# Nanobody substitutions against a YCII-related domain-containing protein

An aspartate on a strand of the target, a YCII-related domain-containing protein, placed a negative charge beside a helical surface rich in small and nonpolar residues. A 124-residue nanobody (VHH) was modelled across this site.

Target sequence: MFIVTVTYTAPLEDVEPLRPAHGDWLKQQIARRTLLVAGRQKALTGGVYLAPQMPVEDLGRLLATDPYVVGGVADHTVTEFTPHLVVPGLEALTVYE

Starting binder: DVQLVESGGGLVQPGGSLRLSCAASGFDFSIYPMSWFRQAPGKEREFIGAIYIHGGRTYYAVSEKGRFTISRDNSKNTLYLQMNSLRPEDTAVYYCAALLFNNRSRNEEDYDYWGQGTLVTVSS

Predicted complex (target, then binder):
Amino acid sequence: MFIVTVTYTAPLEDVEPLRPAHGDWLKQQIARRTLLVAGRQKALTGGVYLAPQMPVEDLGRLLATDPYVVGGVADHTVTEFTPHLVVPGLEALTVYE
Amino acid sequence: DVQLVESGGGLVQPGGSLRLSCAASGFDFSIYPMSWFRQAPGKEREFIGAIYIHGGRTYYAVSEKGRFTISRDNSKNTLYLQMNSLRPEDTAVYYCAALLFNNRSRNEEDYDYWGQGTLVTVSS
Repeated sequence: MFIVTVTYTAPLEDVEPLRPAHGDWLKQQIARRTLLVAGRQKALTGGVYLAPQMPVEDLGRLLATDPYVVGGVADHTVTEFTPHLVVPGLEALTVYE
Repeated sequence: DVQLVESGGGLVQPGGSLRLSCAASGFDFSIYPMSWFRQAPGKEREFIGAIYIHGGRTYYAVSEKGRFTISRDNSKNTLYLQMNSLRPEDTAVYYCAALLFNNRSRNEEDYDYWGQGTLVTVSS
């Protein structure tokens, strides 16, 4: 799985005009299950996504379409991890391959 | 096969300018953040700067700010480094590198792909 950290690279006043398109993009990724969780950092410095296991270049192509990246107001950083332990009901997140 | 090939190096006088190119093939260049590093004789590789995708945000080491400009042309799969006001201390082998994520890493071990380097010599 992947933790995607979104860091704003522009003032919030330049981010705000892109927020509606970014919100629609997030809703699309949640509906398609290409992102599992998306949230905003409390410090207003960016956001965090949780993505399921996929080929790393597929994640790269997905993230390249983020309106914040297309609009030049944010960058992504990514941590890949293997979910070995999950709460009951989330066993489908564990990766065996 | 992935290749990064730097070019444009050579001998230049102090105060001069050079433009380096990095030609990329064998991977999807447009989704890779790109970086420049250099290695002076007897020293470790040091980070110069990086450019994000879409020809977007650039990031520079503090010491290089204002003299160097990183750009990219995704239609030509090419990364550029414009170097101005060159000094003898800029003499080094210059490398381009690609890192799919974490595009501001100064740790050379984090990078996925490396070029073989181009020599820049700044001499009076």

All structures and binding effects described here were computed by structure prediction, not measured in a laboratory. Numbering is sequential along each chain and follows no antibody scheme.

At the start, CDR1 lay against target helix residues Glu57, Gly60 and Arg61. CDR2 reached from target Ala64 and Val69 to that aspartate, Asp75, while CDR3 spanned helix and strand. Each round altered the running best, initially the starting binder.

## Round 1: Ile31Gln

Binder Ile31, in CDR1, rested against target Glu57, Gly60 and Arg61. What Ile31Gln produced was far weaker predicted binding. The variant could not be placed reliably, perhaps because a polar amide suited this stretch of helix less than a branched hydrocarbon did.

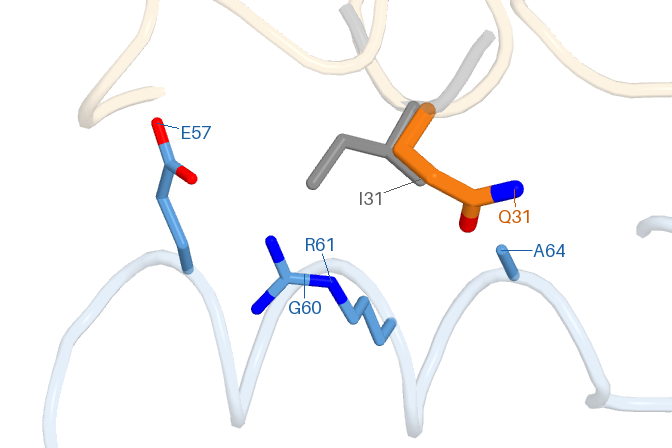
Ile31Gln overlaid on the earlier pose, with the old side chain gray, the new one orange, and target Glu57, Gly60, Arg61 and Ala64 blue. Throughout, dashed lines are the polar contacts of just the one model drawn; some don't hold up in repeat predictions, and the text doesn't count them.

## Round 2: Tyr52Gly/Arg106Glu

Tyr52 in CDR2 lay against target Val69 and Asp75, while Arg106 in CDR3 had no lasting contact. Once Tyr52Gly/Arg106Glu was introduced, the nanobody became a much weaker binder in the prediction. No dependable pose emerged. Losing the ring's packing was a plausible cause, though this round did not isolate it.

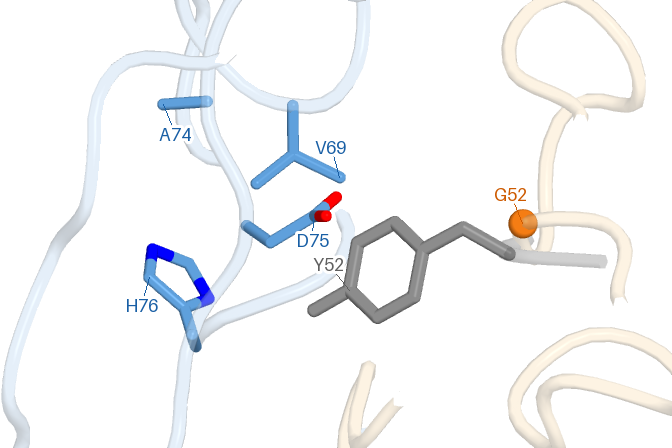
Tyr52Gly beside target Val69, Ala74, Asp75 and His76.

## Round 3: Arg104Ser

Arg104 in CDR3 formed a salt bridge with target Asp75. With Arg104Ser, the nanobody was expected to bind far less strongly, and its position became uncertain. Serine probably left the aspartate without a positive partner.

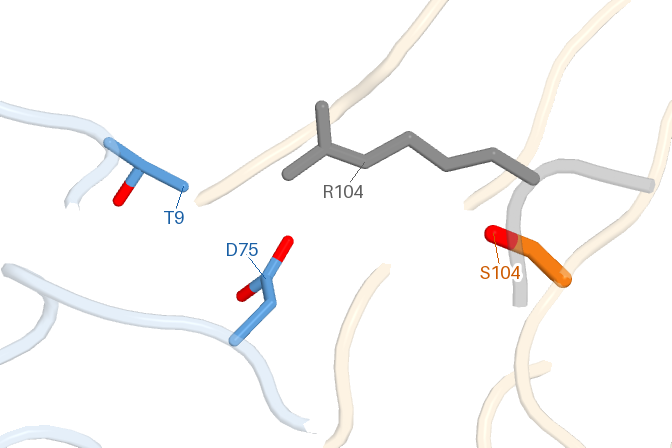
Arg104Ser overlaid on the earlier pose, near target Thr9 and Asp75.

## Round 4: Tyr52Arg/Arg104Ile

Binder Tyr52 touched target Val69 and Asp75, and binder Arg104 supplied the salt bridge to Asp75. Tyr52Arg/Arg104Ile produced tighter predicted binding and became the running best.

Arg52 now made the salt bridge, while Ile104 only grazed the aspartate. Binder Arg57 gained a hydrogen bond to the target's Val70 backbone, and binder Asn102 met target Val69 and bonded to the Ala74 backbone. The charge apparently could come from either loop, although neither substitution could be credited alone.

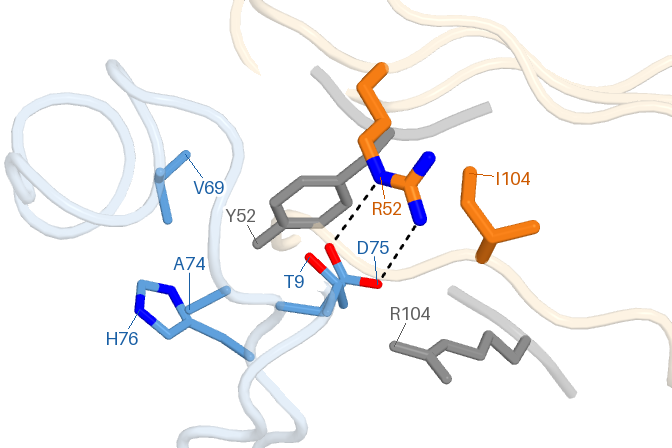
Tyr52Arg/Arg104Ile with target Thr9, Val69, Ala74, Asp75 and His76.

## Round 5: Asn103Arg

Asn103 in CDR3 brushed target strand residues Asp75, His76 and Thr77. Once Asn103Arg was introduced, the nanobody became a tighter binder in the model, and the substitution was carried forward. Arg103 settled against Asp75, so reach and nearby positive charge may have helped, although no salt bridge appeared.

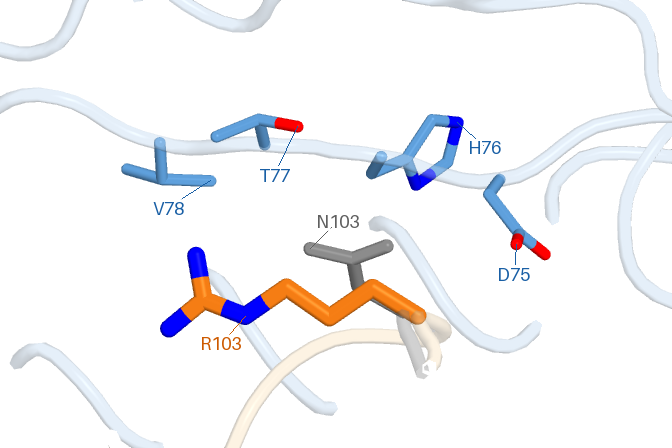
Asn103Arg along target Asp75, His76, Thr77 and Val78.

## Round 6: His54Ser/Asn107Asp

His54 in CDR2 hydrogen-bonded to the target's Ala64 backbone and leaned on Val69 and Val70. Asn107 in CDR3 had no stable contact. Edited by His54Ser/Asn107Asp, the nanobody was predicted to bind less strongly, and the pair was dropped.

Neither new residue engaged the target, and binder Arg57 traded its backbone bond at target Val70 for one at Gly72. Serine was probably too short to stand in for histidine.

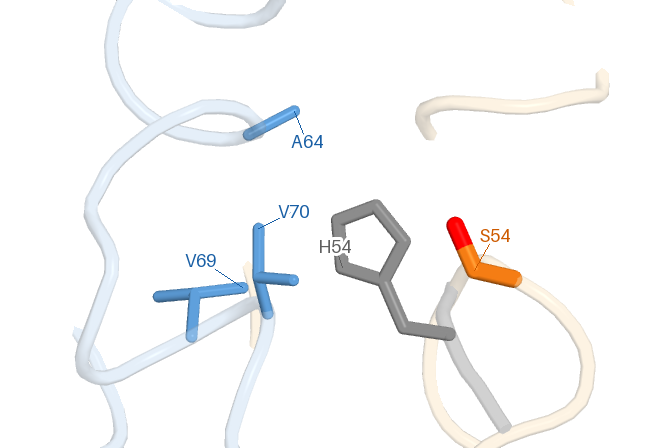
His54Ser near target Ala64, Val69 and Val70.

## Round 7: Ser30Gly

Ser30 in CDR1 made no persistent contact. What Ser30Gly produced was essentially unaltered predicted binding, and it was not kept. Glycine also stayed clear of the target, suggesting that this side chain contributed little.

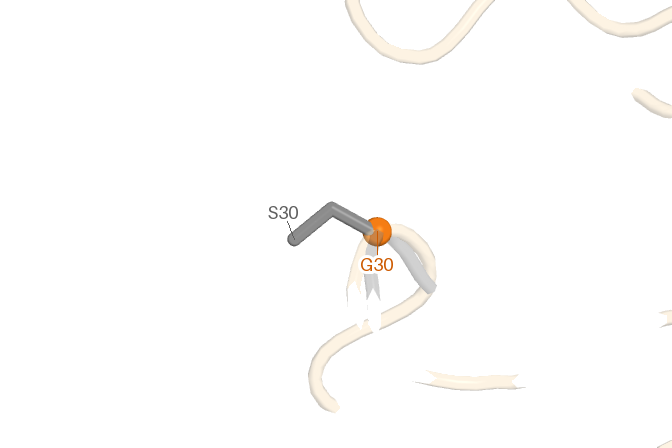
Ser30Gly, with no target residue close enough to draw.

## Round 8: Asp28Ser/Ile31Ala

In CDR1, Asp28 formed a salt bridge with target Arg61, and Ile31 covered target Glu57, Gly60 and Arg61. Once Asp28Ser/Ile31Ala was introduced, the nanobody became a far weaker predicted binder, with no trustworthy pose. Losing the charge pair, the nonpolar cover or both could have been responsible.

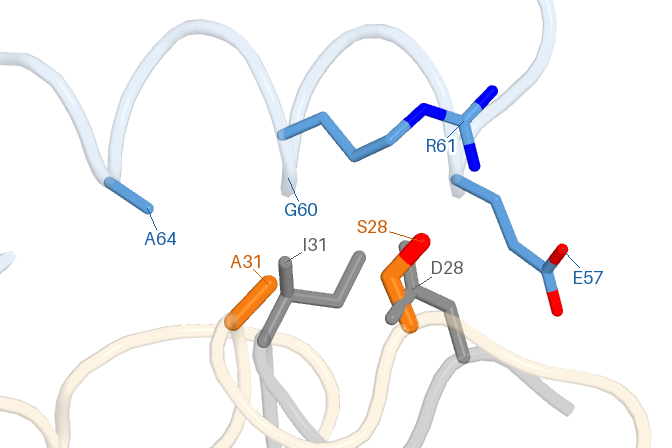
Asp28Ser/Ile31Ala facing target Glu57, Gly60, Arg61 and Ala64.

## Round 9: Arg106Glu

Binder Arg106 still had no regular partner on the target. With Arg106Glu, the nanobody was expected to bind about as strongly, and the running best stood. Glutamate found no partner either. This pointed to Tyr52Gly as the cause in round 2, though the background had since changed.

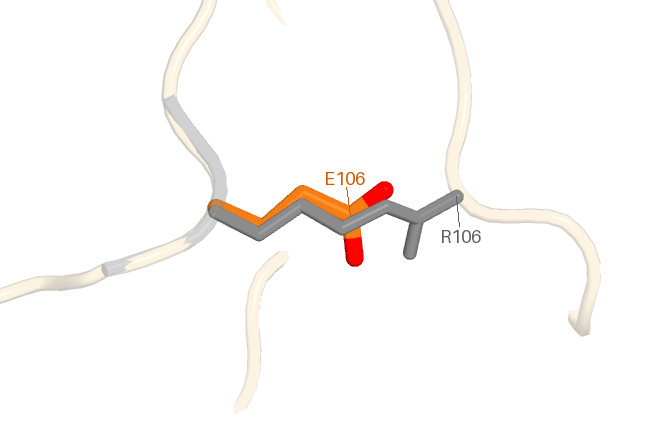
Arg106Glu, with no target residue within drawing range.

## Round 10: His54Met/Ile104Lys

Binder His54 bonded to the target's Ala64 backbone and touched Val69 and Val70, while binder Ile104 skimmed Asp75. His54Met/Ile104Lys produced much weaker computed binding.

Met54 retained only the Val70 contact, and Lys104 bonded to Asp75 through its backbone without forming a salt bridge. Binder Ile31 lost target Glu57, and binder Arg57 lost its bond to Val70. Methionine's inability to replace the histidine hydrogen bond may have contributed.

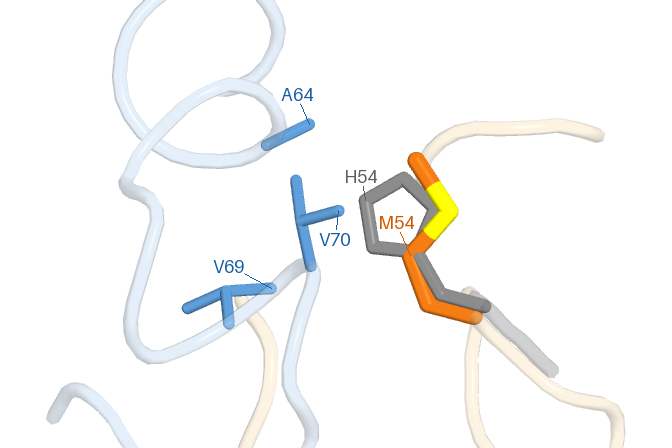
His54Met beside target Ala64, Val69 and Val70.

## Round 11: Pro33Val/Arg57Phe

Pro33 in CDR1 had no lasting contact. Arg57 in CDR2 bonded to the backbone of target Val70 and Gly71 and touched Gly72. Once Pro33Val/Arg57Phe was introduced, the nanobody became a tighter predicted binder and the new running best.

Phe57 lay over Gly71 and Gly72, while Val33 stayed off the target. Glycines leave the backbone exposed, which may have suited a flat ring, but an indirect effect of valine on loop shape was also possible.

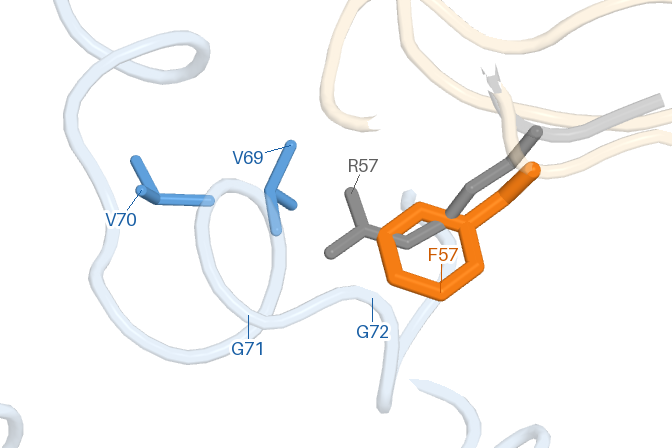
Arg57Phe with target Val69, Val70, Gly71 and Gly72.

## Round 12: Ile53Thr/Phe101Gly

Ile53 in CDR2 touched target Ala64 and Val69, and Phe101 in CDR3 nestled among target Val56, Leu59, Gly60, Leu63 and Val78. With Ile53Thr/Phe101Gly, the nanobody was predicted to bind far less strongly and had no reliable placement. Both changes removed nonpolar surface, probably leaving these patches poorly covered.

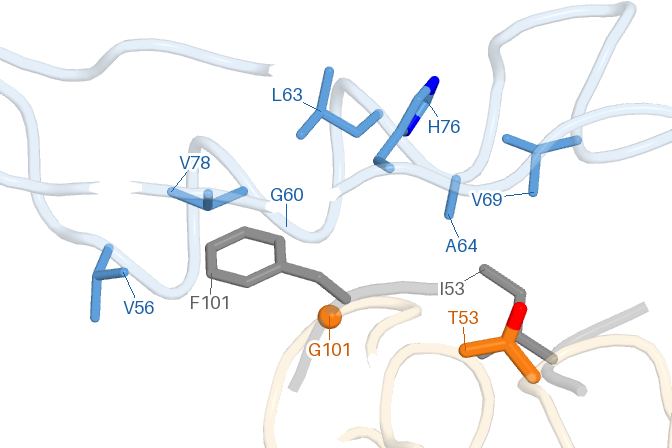
Ile53Thr/Phe101Gly amid target Val56, Gly60, Leu63, Ala64, Val69 and Val78.

## Round 13: Ile53Arg/Arg103Phe

Binder Ile53 sat on target Ala64 and Val69, while binder Arg103 by now only brushed Asp75, His76 and Thr77. What Ile53Arg/Arg103Phe produced was far weaker modelled binding, without a credible pose. Putting charge on a nonpolar patch and removing it near the aspartate were both possible causes.

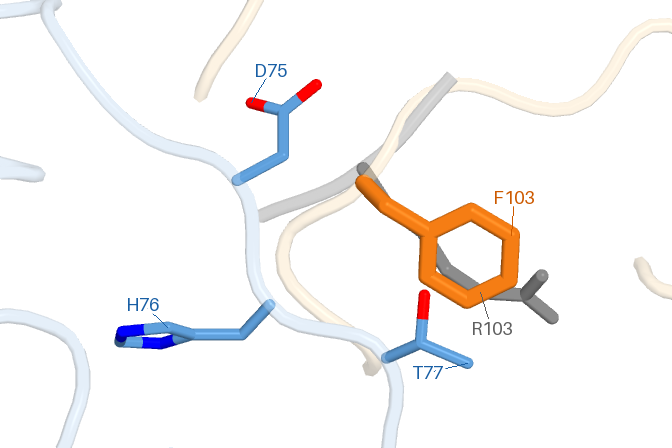
Arg103Phe overlaid on the earlier pose, by target Asp75, His76 and Thr77.

## Round 14: Leu100Trp/Asn102Ser

In CDR3, Leu100 touched target Val56. Binder Asn102 met target Val69 and hydrogen-bonded to Asp75, the Ala74 backbone and, backbone to backbone, His76. Once Leu100Trp/Asn102Ser was introduced, the nanobody became a much weaker predicted binder. Its pose was unresolved, but tryptophan may have crowded the helix, or serine fallen short of the strand.

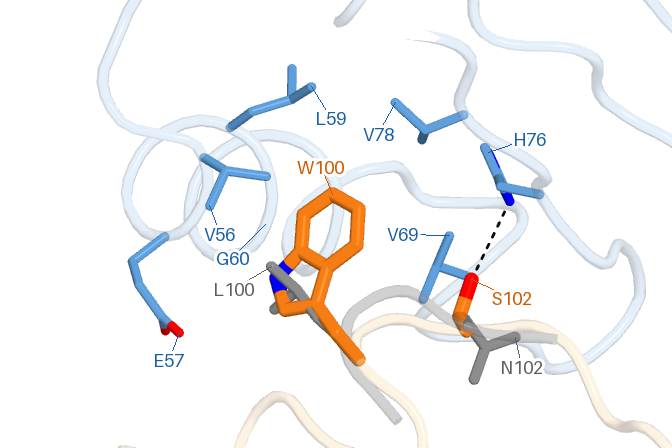
Leu100Trp/Asn102Ser with target Val56, Glu57, Val69, His76 and Val78.

## Round 15: Ile53Pro/His54Val

Binder Ile53 and His54 together covered target Ala64, Val69 and Val70, with histidine supplying a hydrogen bond. Edited by Ile53Pro/His54Val, the nanobody was expected to bind far less strongly.

Pro53 lost touch with the target, and Val54 met Ala64 and Val70 without that bond. Binder Asn102 rearranged its hydrogen bonds, and binder Tyr32 lost its packing against target Glu57, suggesting a disturbance beyond CDR2.

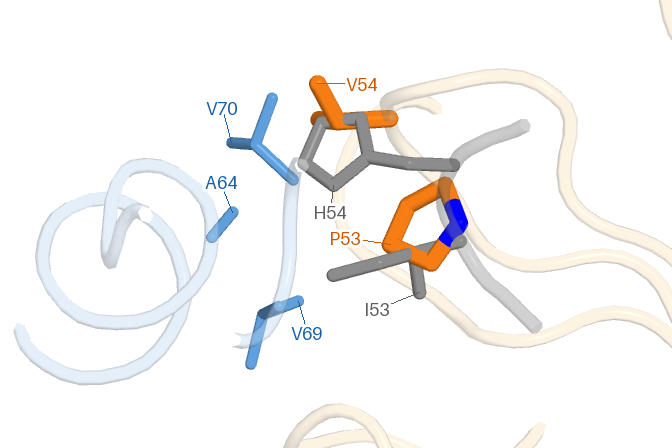
Ile53Pro/His54Val near target Ala64, Val69 and Val70.

## Round 16: Phe101Met/Ile104Leu

Binder Phe101 occupied the nonpolar patch between helix and strand, and Ile104 grazed target Asp75. Phe101Met/Ile104Leu produced much weaker predicted binding.

Met101 kept target Leu59, Gly60, Leu63 and Val78 but lost Val56, while Leu104 remained marginal. A rigid ring may have filled the space better, though so small a contact change did not fully explain the drop.

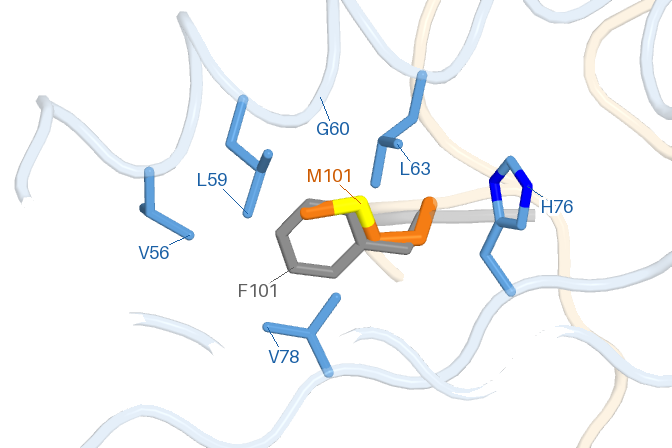
Phe101Met among target Val56, Leu59, Gly60, Leu63 and Val78.

## Round 17: Arg103Thr/Ile104Tyr

Binder Arg103 lightly touched target Asp75, His76 and Thr77, and binder Ile104 just reached Asp75. Once Arg103Thr/Ile104Tyr was introduced, the nanobody became a weaker binder in the model. Thr103 rested on His76, and Tyr104 hardly met the aspartate. Lost positive charge may have outweighed the added packing.

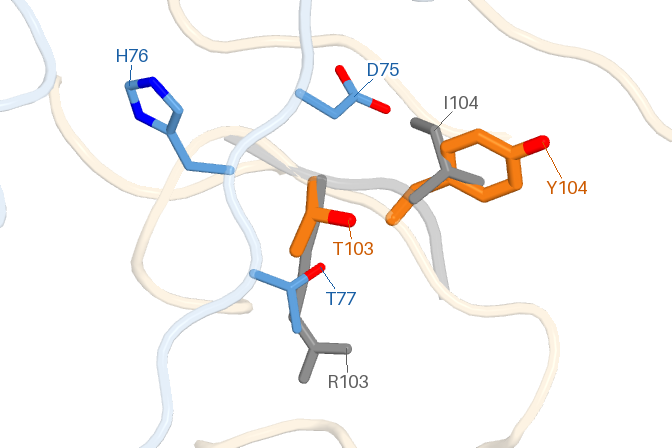
Arg103Thr/Ile104Tyr along target Asp75, His76 and Thr77.

## Round 18: Phe101Tyr

Binder Phe101 contacted target Val56, Leu59, Gly60, Leu63 and Val78. With Phe101Tyr, the nanobody was predicted to bind about as strongly, so phenylalanine stayed.

Tyr101 hydrogen-bonded to the Val56 backbone and kept the other contacts, and binder His54 gained packing against target Ala64. The new bond perhaps only repaid the cost of burying a hydroxyl.

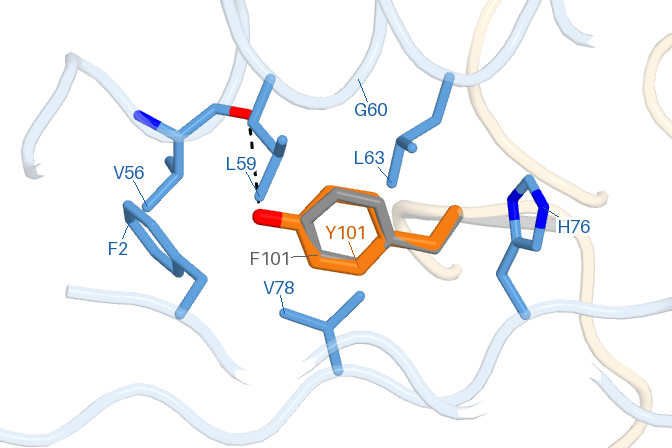
Phe101Tyr among target Phe2, Val56, Leu59, Gly60, Leu63 and Val78.

## Round 19: Arg103Lys

Binder Arg103 skimmed target Asp75, His76 and Thr77. What Arg103Lys produced was weaker predicted binding, and it was not kept.

Lysine made the same faint contacts. Binder Leu100 gained target Glu57, but binder Asn102 lost its hydrogen bond to Asp75. Charge alone therefore seemed insufficient, and arginine may have helped position its neighbor.

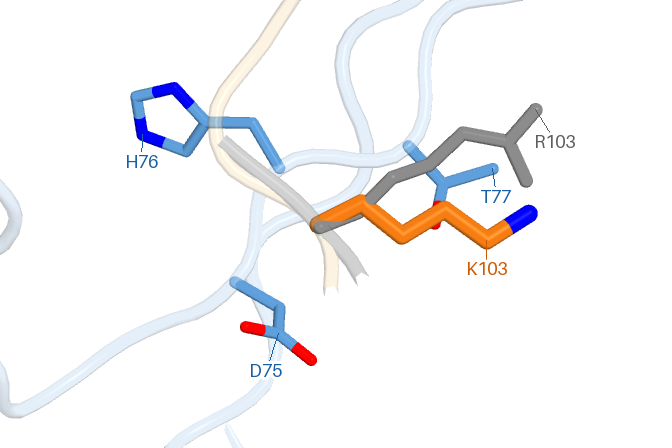
Arg103Lys beside target Asp75, His76 and Thr77.

## The final design

The overall best came from round 11 and carried Pro33Val/Tyr52Arg/Arg57Phe/Asn103Arg/Arg104Ile. It was predicted to bind far better than the start, with a confidently modelled interface.

Final binder: DVQLVESGGGLVQPGGSLRLSCAASGFDFSIYVMSWFRQAPGKEREFIGAIRIHGGFTYYAVSEKGRFTISRDNSKNTLYLQMNSLRPEDTAVYYCAALLFNRISRNEEDYDYWGQGTLVTVSS

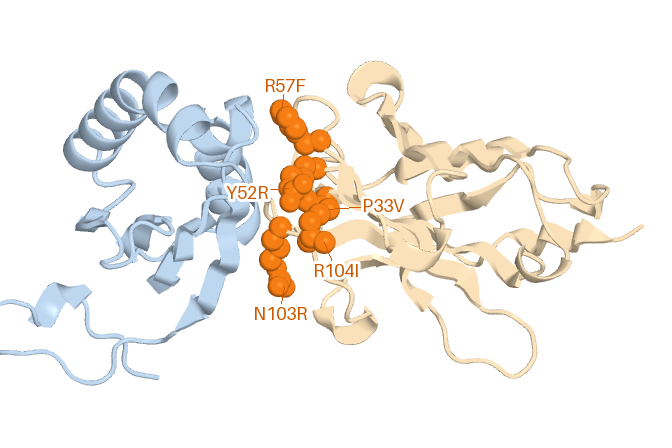
The final complex, with the target pale blue, the binder pale orange, and side chains that differ from the start as orange spheres.

## What this target wants from a binder

Along the strand, the predictions favored an arginine paired with target Asp75, supplied in the best design by binder position 52. They also favored arginine at 103, beside the hydrogen-bonding Asn102. Between helix and strand they favored an aromatic ring at binder 101, with phenylalanine and tyrosine about equal.

On the helical surface, the favored binder kept aliphatic side chains at 31, 53 and 100. Its Asp28 paired with target Arg61, its Tyr32 bonded to target Glu57, and its His54 bonded to the target's Ala64 backbone. Its Phe57 covered target Gly71 and Gly72. Many of these preferences rested on paired substitutions, and Tyr32 was never varied.

The predictions disfavored leaving target Asp75 without a positive partner, as well as glutamine at binder 31 and lysine at 103. Every pair that replaced binder Ile53 or His54, or removed the ring at 101, also fared worse. Changes at binder 30 and 106, away from the interface, offered no predicted gain.